# Side chains at the interface of an IscR minibinder

Our target was the iron-sulfur cluster assembly transcription factor IscR, from Acidithiobacillaceae.

Target sequence: MKLTTKGRYAVTAMLDLALNQRGGVVTVADISQRQQISVAYLEQLFGRLRRFGLVESVRGPGGGYRLAMPDSEIPLTRIVEAVNESISTTQCGGDPHLCCKGDGQQCLTHDLWEELGNRIAEFLGGITLGQLVQKQLHKELMQAAPIAMTDKTPLRETHDTA

Starting minibinder: SNELEEELRELLRFLRHFRKFKKEFLEFIKELVDEELYQKADMILEDIEDMIEDKIEEAIEKIKRAAQ

All structures and binding changes here were predicted by computation, not measured.

## The target helix from T109 to R119

Trial 1 made the replacement I48V in the binder's second helix, and what it did to predicted binding was strengthen it. I48 had rested against the target's L116 and R119. The shorter valine kept only L116, while the binder's K40 gained a contact with target F123. Perhaps trimming the side chain let the helix settle differently. This variant became the baseline, the design to beat.

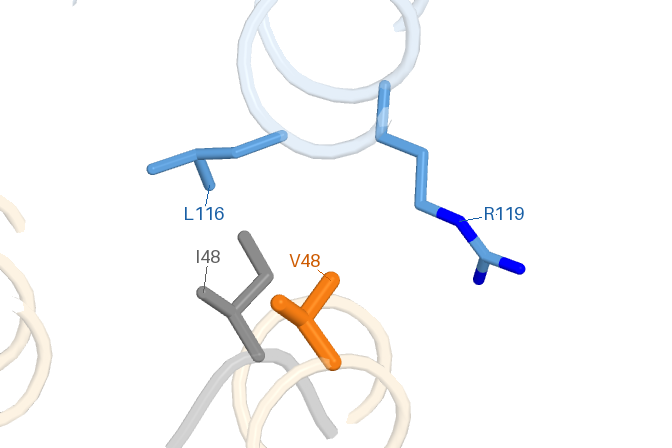
I48V beside target L116 and R119, with the old side chain gray, the new one orange and target residues blue. Only one of the repeated predictions is pictured each time, with dashes for its possible hydrogen bonds; the text follows the consensus of the predictions, so the two can differ.

Trial 2 tried R13W, by the model's reckoning a weaker binder than the baseline. The arginine, on the first helix, had no lasting partner, whereas tryptophan reached the target's W113. An added aromatic contact does not explain a loss, but it shows that touching more of the target need not help. R13 stayed.

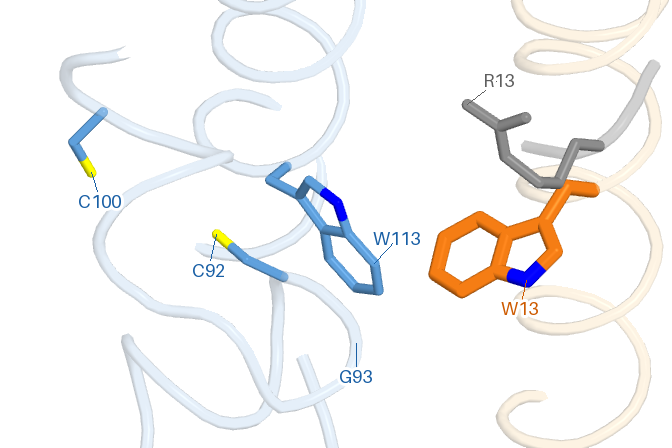
R13W near target C92, G93, C100 and W113.

With F14M in place in trial 3, predicted binding fell sharply. Methionine met the same target residues as the ring had: T109, L112 and W113. Elsewhere, despite some gains, the binder's F25, I29 and I44 lost target I120, F123 and R119, respectively. The cost may therefore have come from shifted packing farther along the interface. The baseline was unchanged.

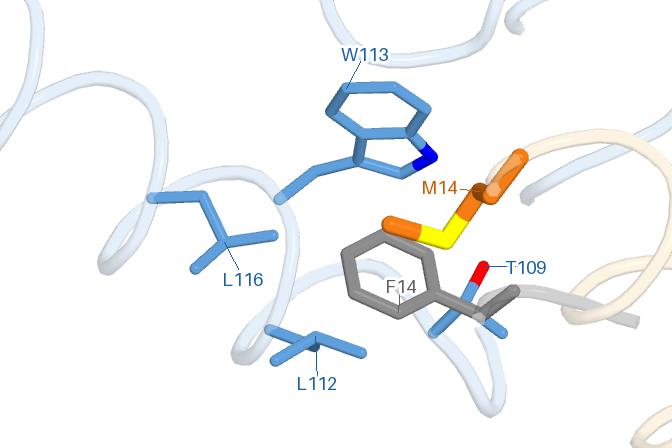
F14M facing target T109, L112, W113 and L116.

## Around the target's F123 and I127

Carrying E7Q+L37D in trial 4, the binder formed a stronger modelled interaction than the baseline did. Position 7 still lay against target L108, and position 37 against target I127, so the contacts offered no explanation. One replacement removed a negative charge and the other added one, and we cannot tell which mattered. Both were carried forward.

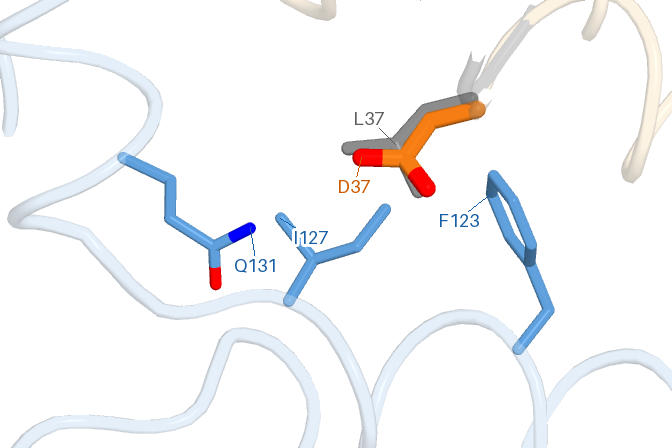
L37D beside target F123, I127 and Q131.

When L11F+E24D+F25L+K55M came in for trial 5, what we saw was much looser predicted binding. The model could not place this variant reliably, leaving only the old contacts to read. Binder F25 had nestled among target L3, I120, F123 and L124, while binder L11 met L108, K55 met L112 and E24 grazed R8. Leucine may have underfilled that hydrophobic pocket, though its effect was not isolated. The set was dropped.

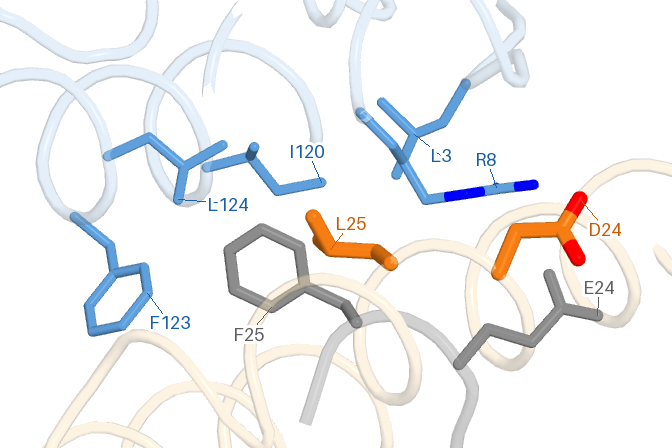
F25L and E24D with target L3, R8, I120, F123 and L124.

In trial 6, what D37Y did to computed binding was weaken it. Tyrosine kept the contact with target I127 and added a hydrogen bond to target Q131, so the contacts alone did not account for the loss. In general, a hydrogen bond near solvent may gain little, because it replaces bonds to water. D37 remained.

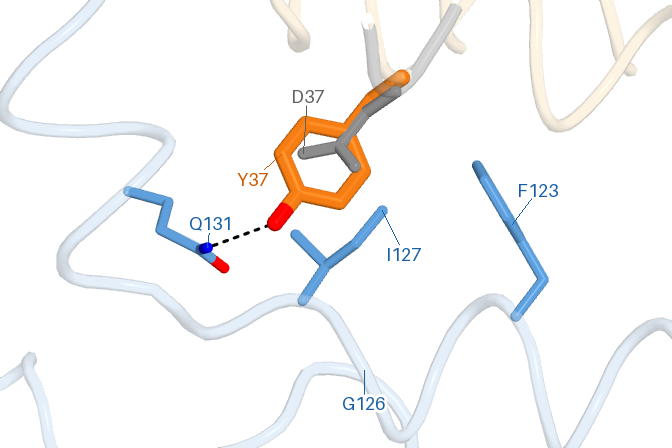
D37Y near target F123, G126, I127 and Q131.

Trial 7 brought F25Y+K55T, which the model judged a far weaker binder than the baseline. No dependable bound structure emerged. Tyrosine would have put a hydroxyl into the nonpolar pocket around binder F25, and threonine might not have reached target L112 as the long lysine had. Either could have hurt, and neither was kept.

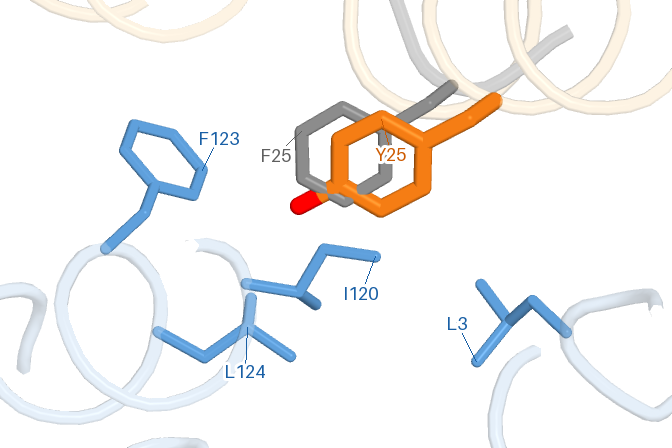
F25Y among target L3, I120, F123 and L124.

## The patch at target T109, L112 and W113

With E6R+E10A+F14M+I29M in place in trial 8, predicted binding rose. Binder position 6 still had no regular partner, and position 10 traded target L108 for a light touch on T109. M14 kept the phenylalanine's partners, while M29 reached target L124 as well as F123. The binder's L11 also gained T109, and its I52 lost L112.

Recall that F14M alone had been very costly, so its effect apparently depended on its surroundings or was outweighed here. The longer reach of M29 was a plausible help, but was never tested alone. All four replacements entered the baseline.

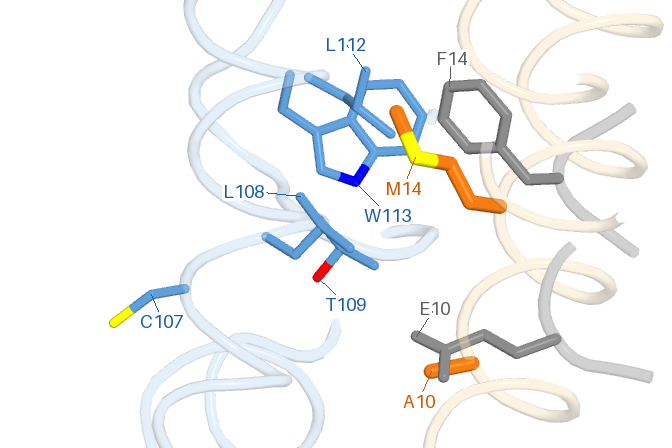
F14M and E10A beside target L108, T109, L112 and W113.

Carrying Q7S+M14W in trial 9, the binder made a weaker predicted interaction than the baseline. Serine found target Q105, where glutamine by now had no consistent contact. Tryptophan kept methionine's partners, while binder L11 lost T109 and binder I52 regained L112. The bulky ring may have nudged its neighbours, although serine could share the blame. Both were discarded.

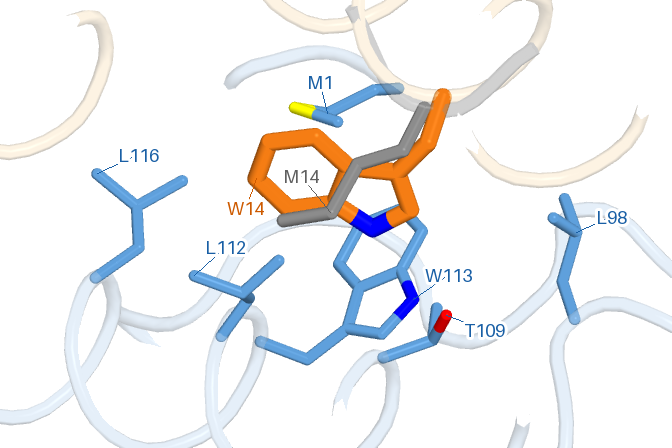
M14W with target T109, L112, W113 and L116.

Trial 10 introduced M14G+E31L+D34R+D47S, and we saw far looser binding in the model. Glycine gave up most of the hydrophobic patch, only brushing target W113, and serine lost the salt bridge from binder D47 to target R119. Position 31 kept its backbone hydrogen bond to target K135, which position 34 still skimmed. That made the lost packing and charge pair the likelier causes, along with glycine's tendency to destabilize helices. The baseline stood.

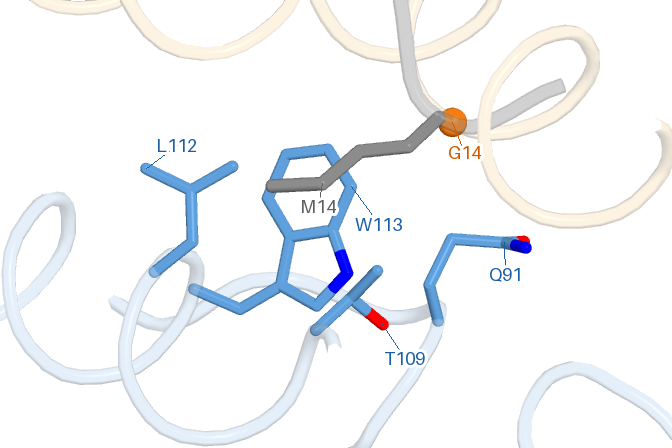
M14G facing target Q91, T109, L112 and W113.

## The hydrophobic middle and its rim

What H17T+F18E+M29F+M51Y did in trial 11 was greatly weaken predicted binding. Binder F18 had leaned on target L116, which glutamate scarcely reached. Position 29 exchanged target F123 for L76, position 51 exchanged E115 for L112, and position 17 stayed on W113. The binder's F21 also lost L116. Putting a charge against that leucine was a likely cost, though not a proven one, and nothing was retained.

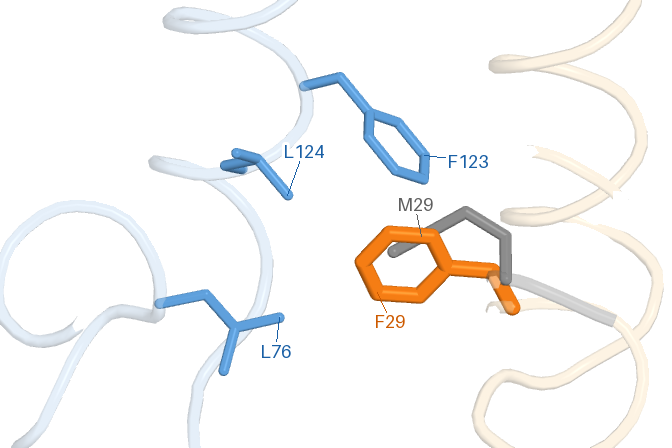
M29F near target L76, F123 and L124.

By the model's reckoning, the H17E+E24D+Q39R+K64R variant of trial 12 was about as good a binder as the baseline. Glutamate lay against target W113 as histidine had, and the other positions had no persistent target contact before or after. That probably explained their tolerance. The replacements were not adopted.

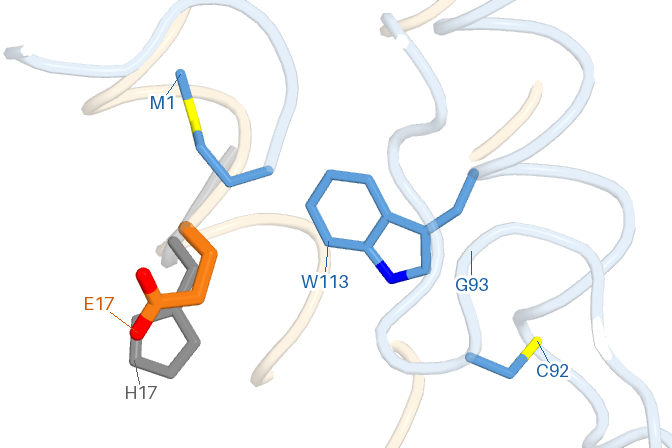
H17E beside target M1, C92, G93 and W113.

With D37H+I44K in place in trial 13, computed binding dropped steeply. Histidine preserved the contacts with target F123 and I127. Lysine, however, left isoleucine's seat against target R119 and F123 for a salt bridge with E122, and binder E31 lost its bond to K135. The new charge pair seemed a poor substitute for nonpolar packing, though histidine may have contributed. Neither went forward.

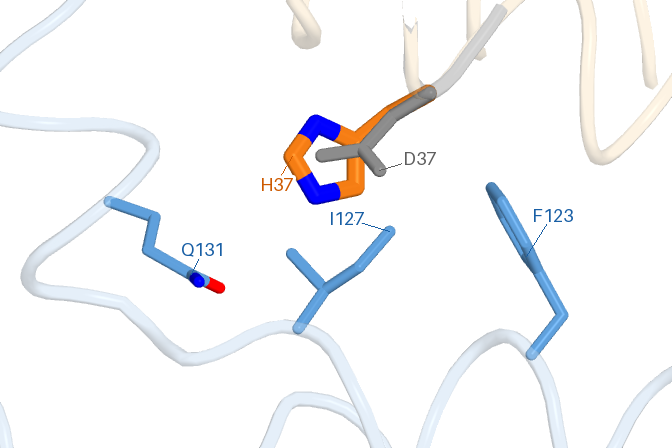
D37H with target F123, I127 and Q131.

Carrying H17E+K22R+E24D+A59Q in trial 14, the binder roughly matched the baseline's predicted interaction. E17 again kept target W113, and binder positions 22 and 24 remained without firm partners. The binder's Q59 just reached target L108, which its Q7 now also contacted. These peripheral additions apparently counted for little, and the baseline held.

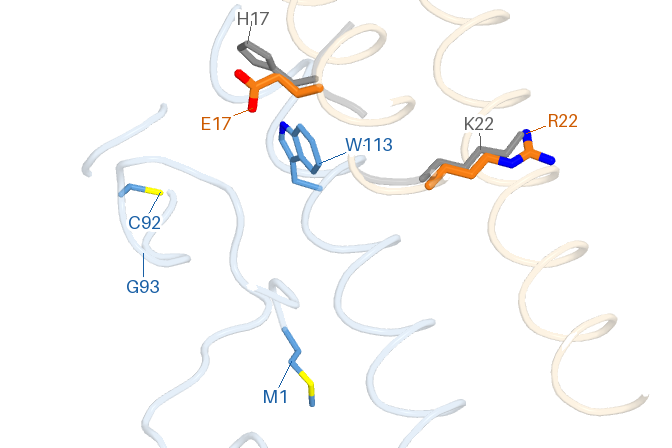
H17E and K22R with target M1, C92, G93 and W113.

When trial 15 introduced Q7F+F18Y+M29S+D34E, we saw much looser modelled binding. Binder F7 gained target L108, E34 sat more closely on K135, and Y18 stayed on L116. But serine lost methionine's hold on target F123 and L124, and the binder's F21 and F25 lost L116 and I120, respectively. Gains at the ends seemingly could not repay losses in the middle, and the set was left behind.

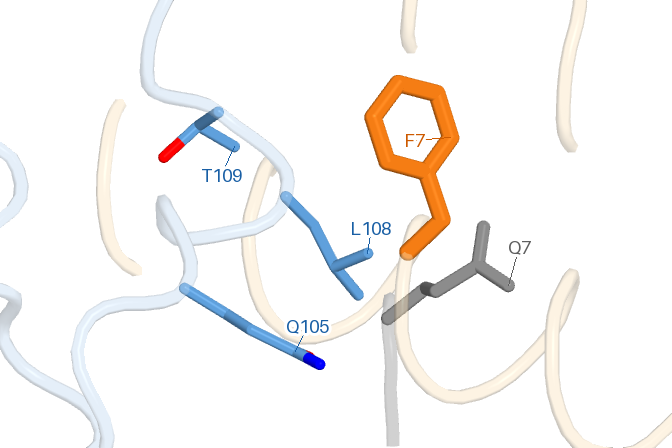
Q7F near target Q105, L108 and T109.

## From target R119 to K135

In trial 16, what I44V did to predicted binding was weaken it severely. Valine still touched target R119 but no longer reached F123. Binder D37 lost F123 too, and binder F21 lost L116, although M51 gained target L112. The same one-carbon trim that had helped at position 48 thus appeared to remove needed reach at position 44. I44 stayed.

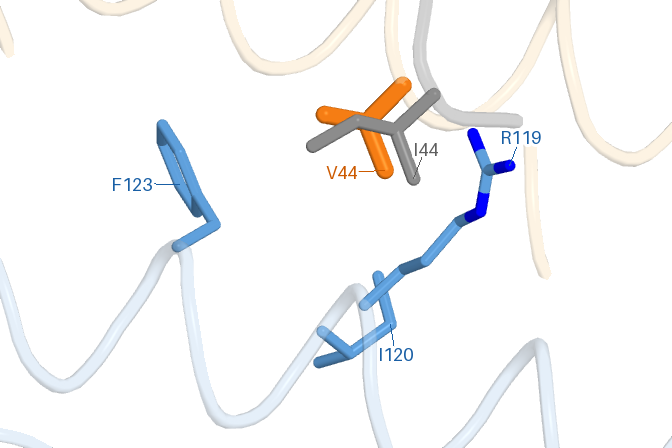
I44V facing target R119, I120 and F123.

Trial 17 tested A10L+E31V, which the model rated about level with the baseline. Leucine only grazed target T109, like alanine before it, and binder L32 gained target V11. Valine kept the hydrogen bond to target K135, which made sense for a bond formed through the backbone. The pair was not taken up.

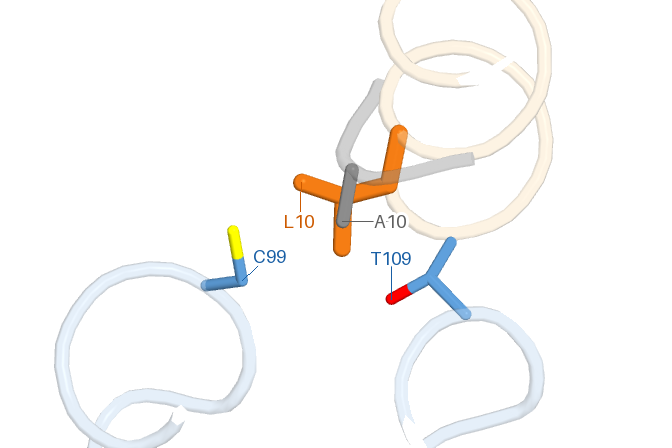
A10L beside target C99 and T109.

With L11A+R13K+L32A+D47S in place in trial 18, predicted binding fell a long way. The modelled complex was too uncertain to interpret. In the baseline, binder L11 and L32 had rested on target T109 and L132, binder R13 had brushed L98, and binder D47 had paired with R119. Shortening both leucines while removing that charge probably took away too much support. None was kept.

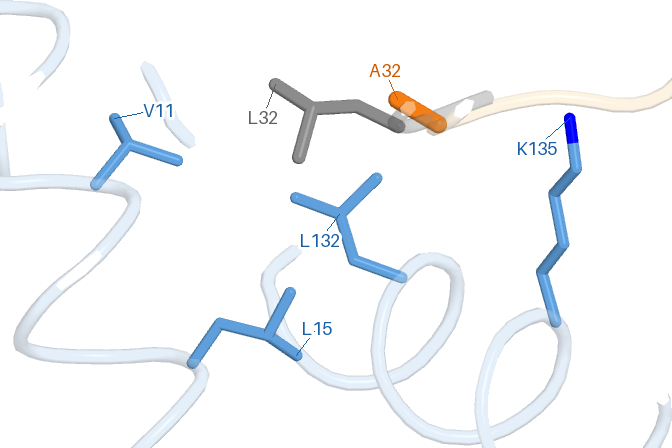
L32A among target V11, L15, L132 and K135.

## The interface as a whole

The best design came from trial 8. It carried E6R+E7Q+E10A+F14M+I29M+L37D+I48V and was predicted to bind far better than the start, with a confidently modelled interface.

Final sequence: SNELERQLRALLRMLRHFRKFKKEFLEFMKELVDEEDYQKADMILEDVEDMIEDKIEEAIEKIKRAAQ

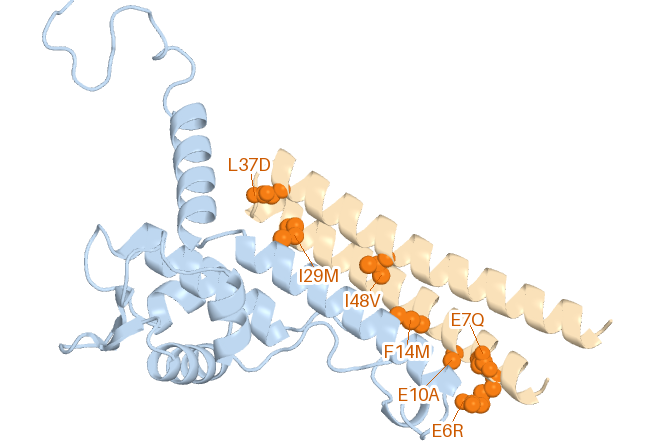
The final complex, with the target pale blue, the binder pale orange and side chains that differ from the start as orange spheres.

So what did this target want? The predictions favored a continuous hydrophobic face along its helix from T109 to L124. On the binder's first helix, that meant F18 and F21 over target L116, F25 in the pocket by I120, and M29 reaching F123 and L124. Binder F28 and L32 extended the face to target V11 and L132. F21 and F28 were never varied, so their roles rested on the structures alone.

On the second helix, the clearest preferences were isoleucine at 44, long enough to reach target F123, and the smaller valine at 48. Aspartate was favored over tyrosine at 37, and D47 supplied a salt bridge to target R119. Binder position 14 suited phenylalanine or, in the company of other replacements, methionine. Positions 17, 24 and 31 seemed more forgiving.

The predictions argued against shortening I44 or putting tryptophan at 13. Less directly, since these came in combinations, they argued against glycine at 14, polar residues at 18 or 29, replacing F25, and removing the side-chain contacts of L32 or D47. Above all, they favored preserving the packing on the target's L116 and F123 over collecting new contacts at the rim.